Interviewer: What chemical problem does this site pose for a binder?

Designer: It is a mixed surface. Aromatic rings and greasy side chains sit beside polar groups, an acidic side chain and exposed backbone, so a binder must cover the greasy parts without leaving the polar ones unsatisfied. The target is anthranilate synthase component II from Hoylesella nanceiensis, and the binder is a 64-residue helical miniprotein. Nothing here has been measured at the bench: structures and effects alike are computed.

Interviewer: These are the two chains.
Target: MKNIALIDNHDSFTYNIKYLIEQTGSGVDVFDSLSLDINLLDNYQKLIIGPGPGLPLDYPNITSLLEKYAQTKSILGICLGHQAIAQYFGAQLYNLNDVFHGITSLLSVDNSNVLFREMPSKISVGRYHSWAVDSESLPNSLKITAQTDDHIIMGLQHTYYNICGIQFHPESILTPQGEKMMSNWISLFV
Starting binder, the first baseline: MRRFLSPEELLFEFQQFLEVYRYLMEYRKGKISAEELVEELSKYFKDYSEEQFREAVDYLESLQ

The predicted pose of the binder on its target:
């Protein structure tokens, strides 16, 4: 039985994410964000809000999905999805001085968090973004789980709901721990 | 003047193709050797030297 829905925001790497999930032994269905009937997601226990071009407000179904399911489903946001989760809970985004397209960064991670458990406290990840979550705008309901040495937020966890986000790409070949992260998230029951 | 592509830039280009991405992931899992990966990349991409492929594969290994 498939238990994961992957929301595609028209990103070229969506099927790399699907492949990565399948490597953990799990099934996954891909839904187009713009044409999605949100009620179909009732049938899934776990949702992934995928990457995509532009900004979260370009994808109004993401807000609707979070309104309907934030309290009852396990949700992971990747890149754009991470930003959408942050904005939904009250944070703001800012434009970076540099554009990161296929650049490896070293992150400090909270390896007591489910996503990063059984990992080193420093990990390499692939980055493909020009926007980030503004740490000064971060609500108390979101805690930082990963960041760069210059304090760019790269991971978030909601303090109460089963919702997390990562700014980096776990499917990138530049993210060696990516399969382990996905396995950790998939194995979480709540 | 032609720009040199770093190993990171080459790996970014390679992973954009799902078939190539599968070879990269098989290498990471130890299912194919570095030599086998270089051979497959060379068949798919004609514009790079064997040394560029080896540098990209070496970089990928360094991230482990």
């Amino acid at each position: 039985m498939k238990n994961i829905a992957l929301i595609d925001n028209h990103d070229s790497f969506t099927y790399n994410i699907k492949y990565l999930i399948e490597q953990t032994g799990s099934g996954v269905d891909v839904f187009d964000s713009l044409s999605l009937d949100i009620n179909l997601l009732d049938n899934y226990q776990k949702l992934i809000i995928g990457p995509g071009p532009g900004l979260p407000l370009d994808y109004p179904n993401i807000t609707s999905l979070l309104e309907k399911y934030a309290q009852t489903k396990s949700i992971l946001g990747i890149c754009l999805g991470h930003q959408a989760i942050a904005q939904y809970f009250g944070a703001q985004l800012y434009n970076l001085n540099d554009v990161f397209h296929g650049i490896t960064s070293l992150l400090s991670v909270d390896n007591s968090n489910v996503l990063f458990r059984e990992m080193p406290s420093k990990i390499s990840v692939g980055r493909y973004h020009s926007w980030a979550v503004d740490s000064e705008s971060l609500p108390n309901s979101l805690k930082i789980t990963a960041q760069t040495d210059d304090h760019i937020i790269m991971g978030l966890q909601h303090t109460y709901y089963n919702i997390c986000g990562i700014q980096f790409h776990p499917e990138s070949i530049l993210t060696p721990q990516g399969e382990k992260m996905m396995s950790n998230w998939i194995s979480l029951f709540v | 003047m032609r720009r040199f592509l770093s190993p990171e830039e080459l790996l970014f280009e390679f992973q954009q193709f799902l078939e190539v991405y599968r070879y990269l992931m098989e290498y990471r899992k130890g299912k194919i050797s570095a030599e086998e990966l270089v051979e497959e990349l060379s068949k798919y991409f004609k514009d790079y030297s064997e040394e560029q492929f080896r540098e990209a594969v070496d970089y990928l290994e360094s991230l482990q």
The first step is R28L/K29E, on the binder's second helix. What do the old residues do?

Designer: Arg28 hydrogen-bonds to the backbone of target Ile173 and packs against Ile173 and Pro176. Lys29 hydrogen-bonds to target Gln23 and forms a salt bridge with target Glu179. The predicted effect of the pair is strongly negative, so the baseline stays. The model settles on no reliable placement, leaving no new contacts to read. A likely factor is charge: Glu29 would face Glu179, like against like.

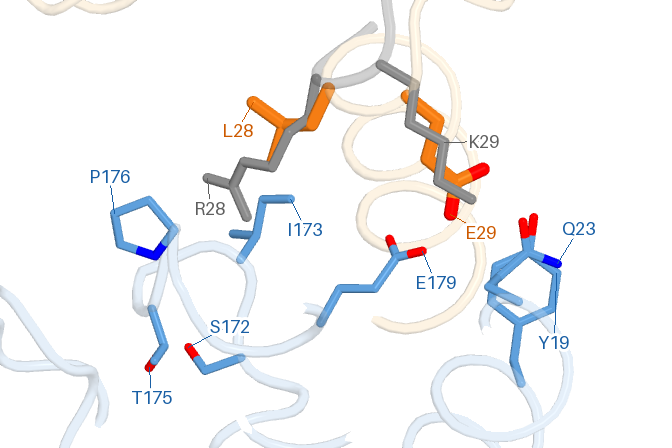
R28L/K29E laid onto the earlier design's pose, with the old side chains gray, the new ones orange and target residues including Gln23, Ile173 and Glu179 blue. Here and below, any dashes link polar atoms that lie close in one sampled model; the discussion ignores those that don't recur across predictions.

Interviewer: Next is F12Y/Q15E on helix 1. Phe12 packs on target Phe13, Gly102 and Tyr128. Gln15 touches Phe13 and Ile173, and hydrogen-bonds to Tyr128 and the backbone of Ile173, while its own backbone bonds to Asn16.

Designer: Together they are predicted to improve binding, and both carry forward. Tyr12 keeps all of Phe12's contacts. Glu15 keeps the hydrogen bonds and adds one to target Ser172, which may be part of the gain, though the step can't divide credit between the two.

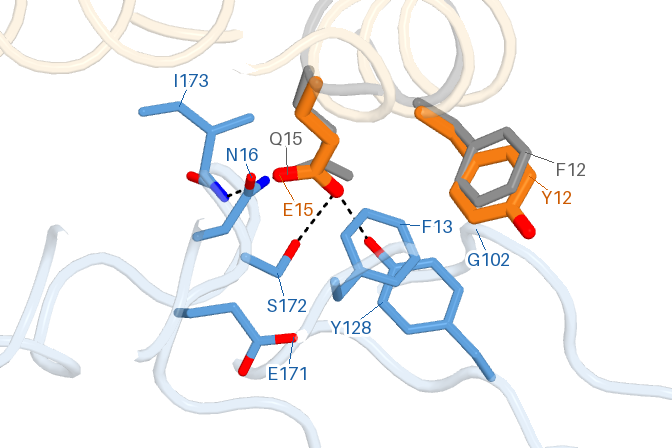
F12Y/Q15E beside target residues including Phe13, Tyr128, Ser172 and Ile173.

Interviewer: On that new baseline comes E8D/E26M/K29E. Glu8, on helix 1, packs on target Ile103 and Thr104 and hydrogen-bonds to Thr104's side chain and backbone. Glu26 has no steady contact, and Lys29 holds its salt bridge to Glu179.

Designer: A large predicted loss, and none of the three is kept. Again no dependable pose emerges. Reversing the charge at position 29 is the plainest suspect, as it would set two acids against each other, but the shorter Asp8 could contribute.

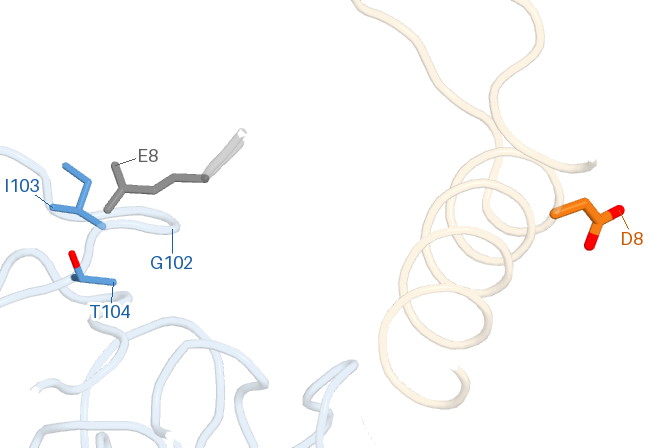
E8D laid onto the earlier design's pose, near target Gly102, Ile103 and Thr104.

Interviewer: Then E8V/R22L/L24Y. Glu8 is as before; on helix 2, Arg22 lies against target Tyr19 and Leu24 against target Ile173.

Designer: This combination is predicted to impair binding severely, and the baseline holds. Val8 packs on Ile103 and Leu174 but makes no hydrogen bond to Thr104. Leu22 and Tyr24 keep their predecessors' contacts, yet Arg28 loses its bond to the Ile173 backbone. Losing polar partners probably matters, since valine's side chain cannot hydrogen-bond.

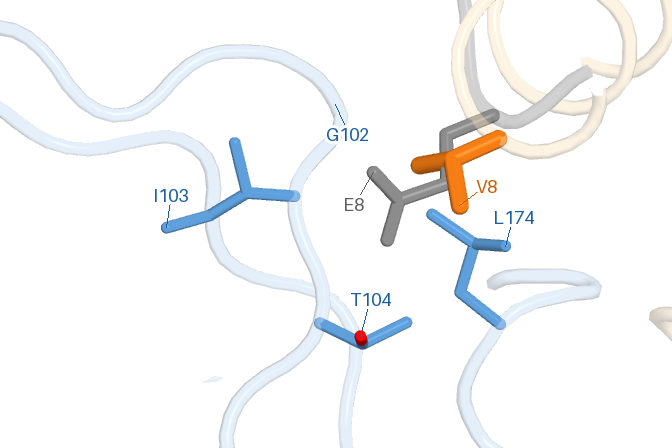
E8V near target Gly102, Ile103, Thr104 and Leu174.

Interviewer: What about Y21W/R22H? Tyr21 packs on target Asn16, Tyr19 and Glu171 and hydrogen-bonds to the Glu171 backbone. Arg22 packs on Tyr19.

Designer: The predicted effect is sharply negative; both are dropped. Trp21 retains the backbone bond and reaches Leu20, but no longer packs on Glu171. His22 has no steady contact, and Met25 also leaves Tyr19. Reduced cover over that ring is a reasonable inference.

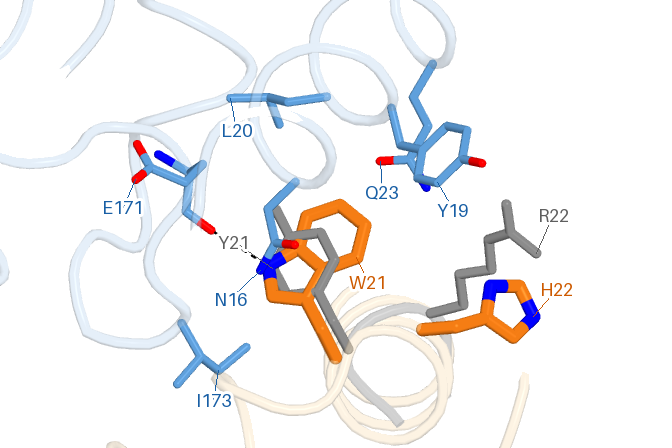
Y21W/R22H near target residues including Asn16, Tyr19, Leu20 and Glu171.

Interviewer: The next step is Y12F/L24Y. Tyr12 packs on Phe13, Gly102 and Tyr128; Leu24 packs on Ile173.

Designer: Another large predicted loss, so Tyr12 and Leu24 remain. Both newcomers keep the old direct contacts. The visible change is nearby: Arg28 leaves Ile173 and bonds to the Pro176 backbone instead. Perhaps the bulkier Tyr24 crowds this area, but the contacts don't settle it.

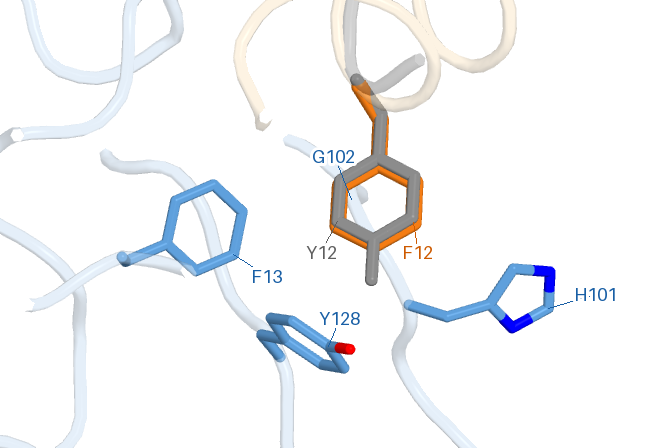
Y12F near target Phe13, His101, Gly102 and Tyr128.

Interviewer: L11M/E15D is next, both on helix 1. Leu11 packs on target Ile173 and Leu174. Glu15 packs on Phe13 and Ser172, with side-chain hydrogen bonds to Tyr128, Ser172 and the Ile173 backbone.

Designer: Predicted binding drops heavily, and the baseline is unchanged. The pose is too uncertain to compare contacts. Asp keeps the charge of Glu but is shorter, so it may not reach the same partners; the effect of Met11 can't be separated.

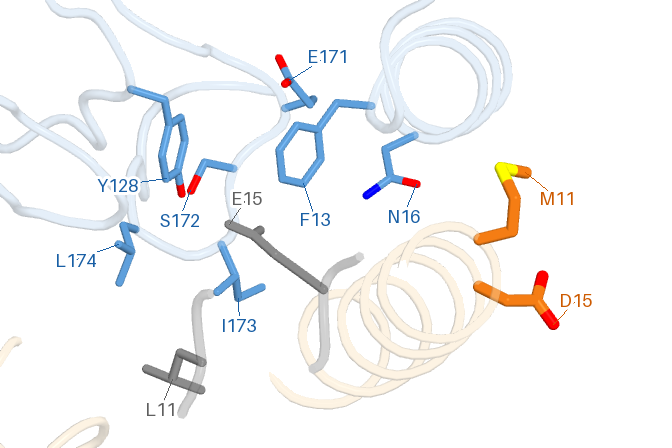
L11M/E15D laid onto the earlier design's pose, near target residues including Tyr128, Ser172, Ile173 and Leu174.

Interviewer: Now E15Q/K29R, which changes Glu15 with that same bonding network and Lys29 with its salt bridge to Glu179.

Designer: There is a plain predicted loss, though not one of the largest, and neither is adopted. Arg29 keeps the salt bridge. Gln15 keeps its bonds to Tyr128 and the Ile173 backbone but loses Ser172. The missing Ser172 contact is a plausible cause, with some packing by Leu11, Tyr12 and Leu18 lost as well.

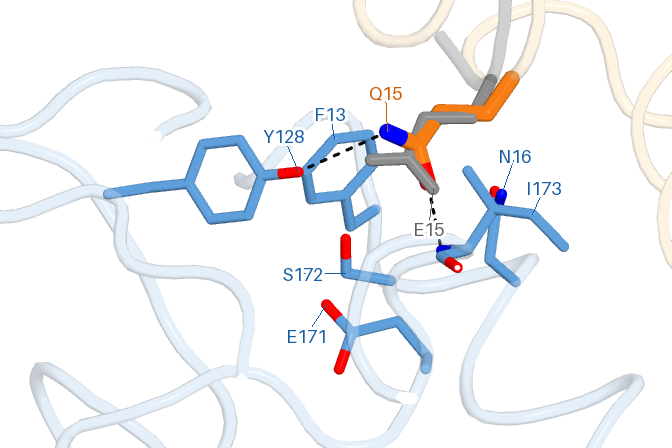
E15Q near target residues including Phe13, Tyr128, Ser172 and Ile173.

Interviewer: E8L/Y21T follows. Glu8 bonds to Thr104, and Tyr21 spans Asn16, Tyr19 and Glu171.

Designer: It is predicted to impair binding, again plainly rather than drastically, so the baseline stands. Leu8 packs on Leu174 and gives up the Thr104 bonds. Thr21 only grazes Asn16. A small side chain can't cover what a tyrosine ring does, which probably costs contact.

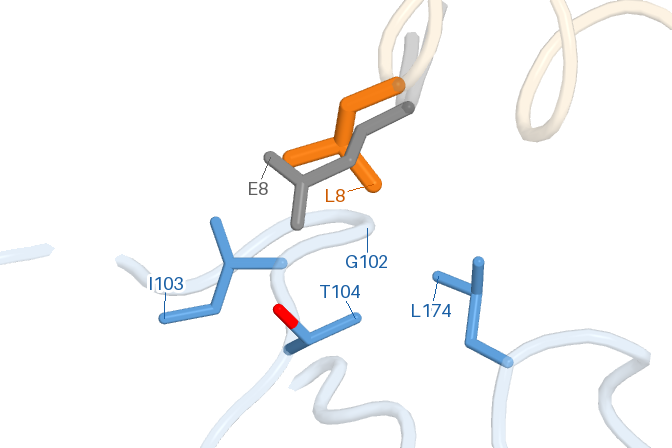
E8L near target Gly102, Ile103, Thr104 and Leu174.

Interviewer: Y21E/Y59M alters the same Tyr21 along with Tyr59, on helix 4, which hydrogen-bonds to Thr104.

Designer: A severe predicted loss; both tyrosines stay. Glu21 hydrogen-bonds to Asn16 but leaves Tyr19 and Glu171. Met59 has only a marginal contact with Thr104. An acid near Glu171 is likely unfavorable, and methionine is a poor replacement for a hydroxyl that hydrogen-bonds.

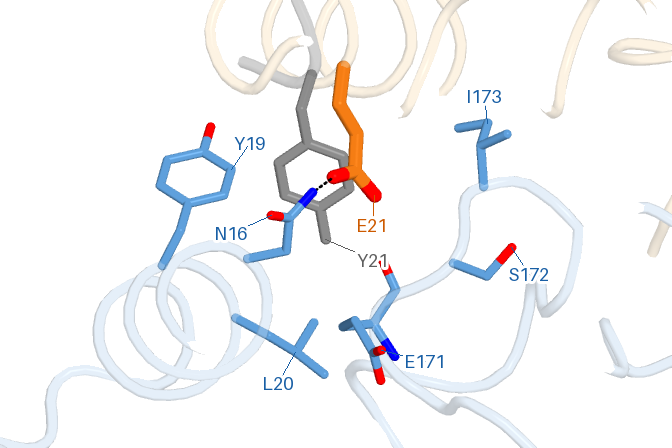
Y21E near target residues including Asn16, Tyr19, Leu20 and Glu171.

Interviewer: What happens with E8F/E15F/M25D? Glu8 and Glu15 have their polar partners, and Met25 packs on Tyr19 and Ile173.

Designer: The prediction is strongly negative, and all three are discarded. No trustworthy arrangement appears. The step puts greasy rings where hydrogen bonds were and a charge where greasy packing was, a likely mismatch at each position, though their shares are unknown.

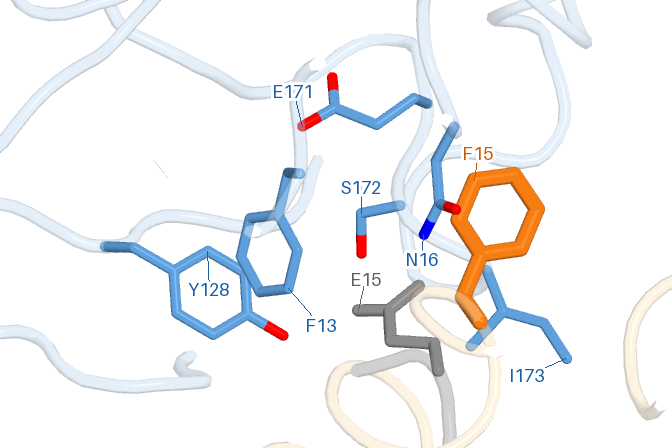
E15F near target residues including Phe13, Asn16, Tyr128 and Ser172.

Interviewer: E15V/E26D removes Glu15 once more and changes Glu26, which has no steady target contact.

Designer: Predicted binding is much poorer, leaving the baseline as it was. The pose is unresolved. Valine cannot make Glu15's side-chain hydrogen bonds, so that substitution is the likelier culprit.

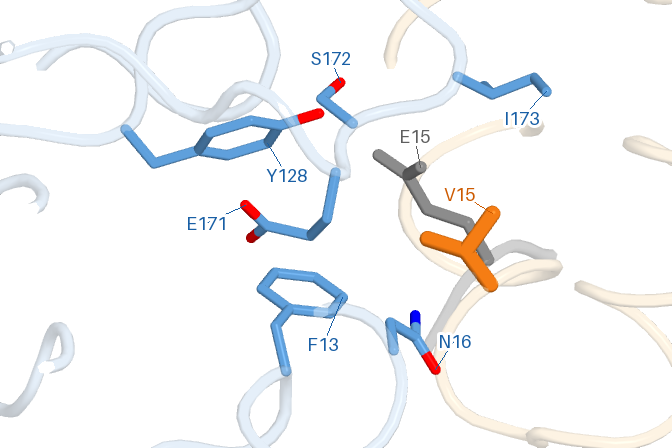
E15V near target residues including Asn16, Tyr128, Ser172 and Ile173.

Interviewer: Then Y21F/R22E/R28K. Tyr21 bonds to the Glu171 backbone, Arg22 packs on Tyr19, and Arg28 bonds to the Ile173 backbone while packing on Ile173 and Pro176.

Designer: A big predicted loss, with nothing carried forward. The model gives no clear pose. Phe21 lacks the hydroxyl needed for the Glu171 bond, one probable cost among three changes.

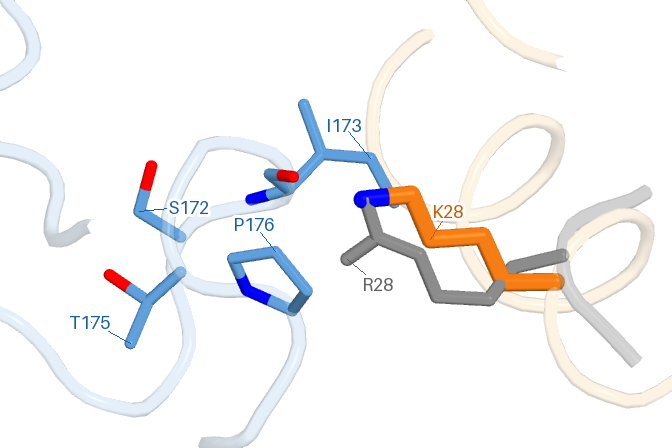
R28K laid onto the earlier design's pose, near target Ser172, Ile173, Thr175 and Pro176.

Interviewer: E8Q/R22I/L60I comes next. Glu8 contacts Ile103 and Thr104, Arg22 packs on Tyr19, and Leu60, on helix 4, packs on Ile173.

Designer: This trio brings a clear predicted gain and becomes the new baseline. Ile22 and Ile60 keep their predecessors' packing. Gln8 makes only light contacts and loses the hydrogen bonds, while Arg28 gains one to the Thr175 backbone. Greasy Ile22 suits the Tyr19 ring, but the contacts don't fully explain the gain or say which substitution drives it.

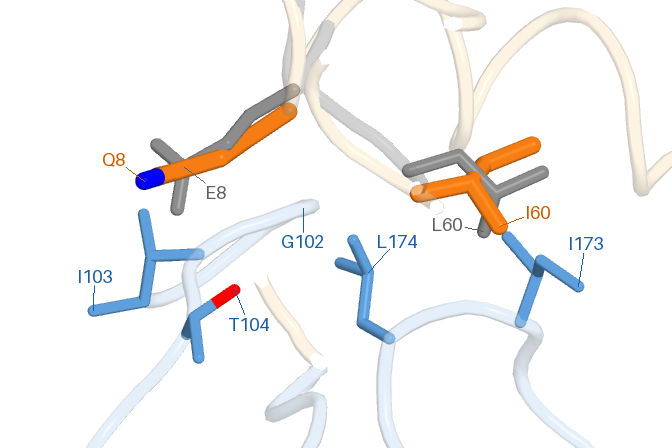
E8Q/L60I near target Gly102, Ile103, Thr104, Ile173 and Leu174.

Interviewer: On this baseline, S6D/E15Q/K29R. Ser6 sits in a loop without steady target contact; Glu15 has its network, and Lys29 pairs with Glu179 and Gln23.

Designer: The predicted effect is negative, and large. The baseline is kept. There is no firm pose to inspect, but the loss of Glu15's charge and its Ser172 bond offers a tentative reason.

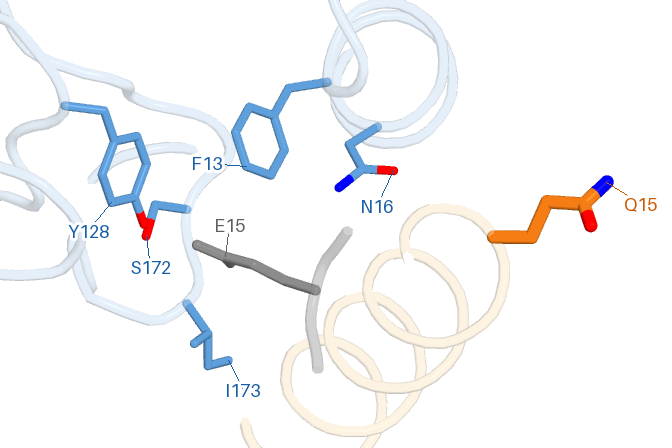
E15Q laid onto the earlier design's pose, near target residues including Phe13, Tyr128, Ser172 and Ile173.

Interviewer: And Y21P/M25R? Tyr21 has its familiar contacts, and Met25 packs on Tyr19.

Designer: Binding is predicted to suffer badly, so both are rejected. The model finds no convincing pose. Proline tends to disrupt a helix and lacks tyrosine's ring and hydroxyl, which probably weighs heavily.

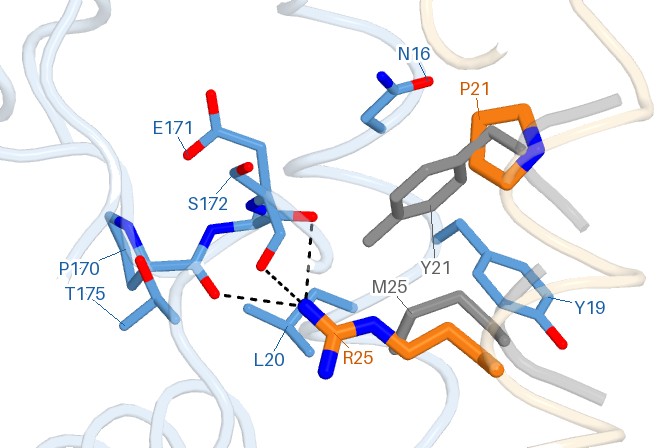
Y21P/M25R near target residues including Asn16, Tyr19, Leu20 and Glu171.

Interviewer: The next step is I22K/K43E. Ile22 packs on Tyr19; Lys43, on helix 3, has no steady target contact.

Designer: Predicted binding is essentially level, so the baseline is retained. Lys22 still packs on Tyr19, and Glu43 touches nothing steadily. Arg28 loses its Thr175 bond. Lysine's long carbon chain can probably cover the ring much as isoleucine does.

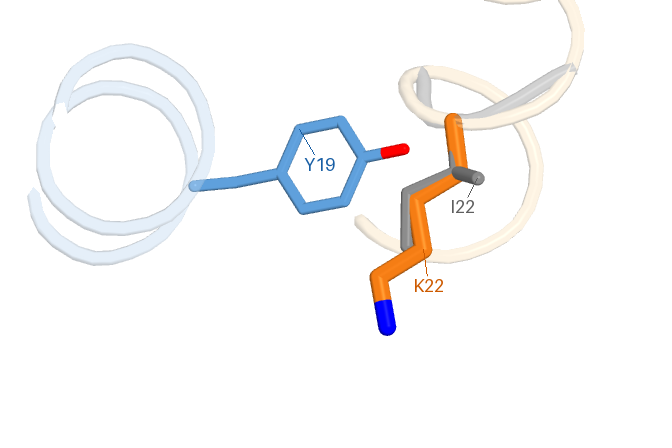
I22K beside target Tyr19.

Interviewer: That is the last step. Which design stands as the best?

Designer: The baseline from E8Q/R22I/L60I, which also carries F12Y/Q15E. It is predicted to be far better than the start.
Final binder: MRRFLSPQELLYEFEQFLEVYIYLMEYRKGKISAEELVEELSKYFKDYSEEQFREAVDYIESLQ

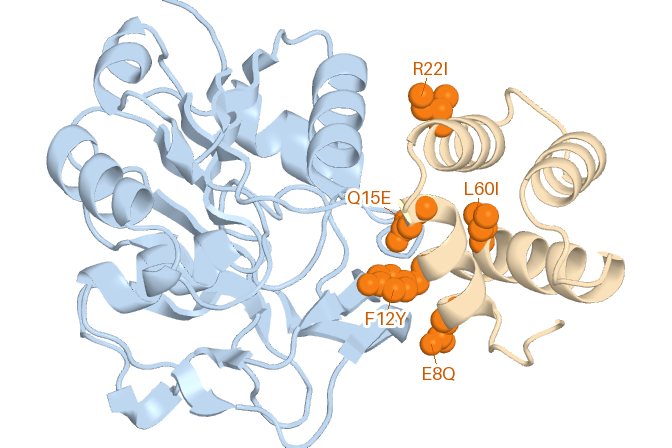
The whole final complex, target pale blue and binder pale orange, with side chains that differ from the start as orange spheres.

Interviewer: So what does this target want from a binder?

Designer: The predictions favor Glu15 at the center, bonded to Tyr128, Ser172 and the Ile173 backbone; Gln, Asp, Phe and Val all appear in losing combinations. Position 21 favors tyrosine, with a ring and a hydroxyl: Trp, Thr, Glu, Phe and Pro each accompany a loss. Arg28 and a positive charge at 29 suit the exposed backbone and Glu179 respectively, and an acid at 29 is best avoided.

Around them, greasy Leu11, Leu24, Met25, Ile60 and Leu63 cover the target's Tyr19, Ile173 and Leu174. Charges at 25 and tyrosine at 24 come with losses. Tyr12 and Tyr59 fit their aromatic and polar neighbors.

Position 22 looks more tolerant, accepting Ile or Lys against Tyr19. Position 8 is the least clear: Gln is in the best design, while Asp, Val, Leu and Phe sit in losing ones. Most substitutions came in groups, so these are leanings from predictions, not isolated effects.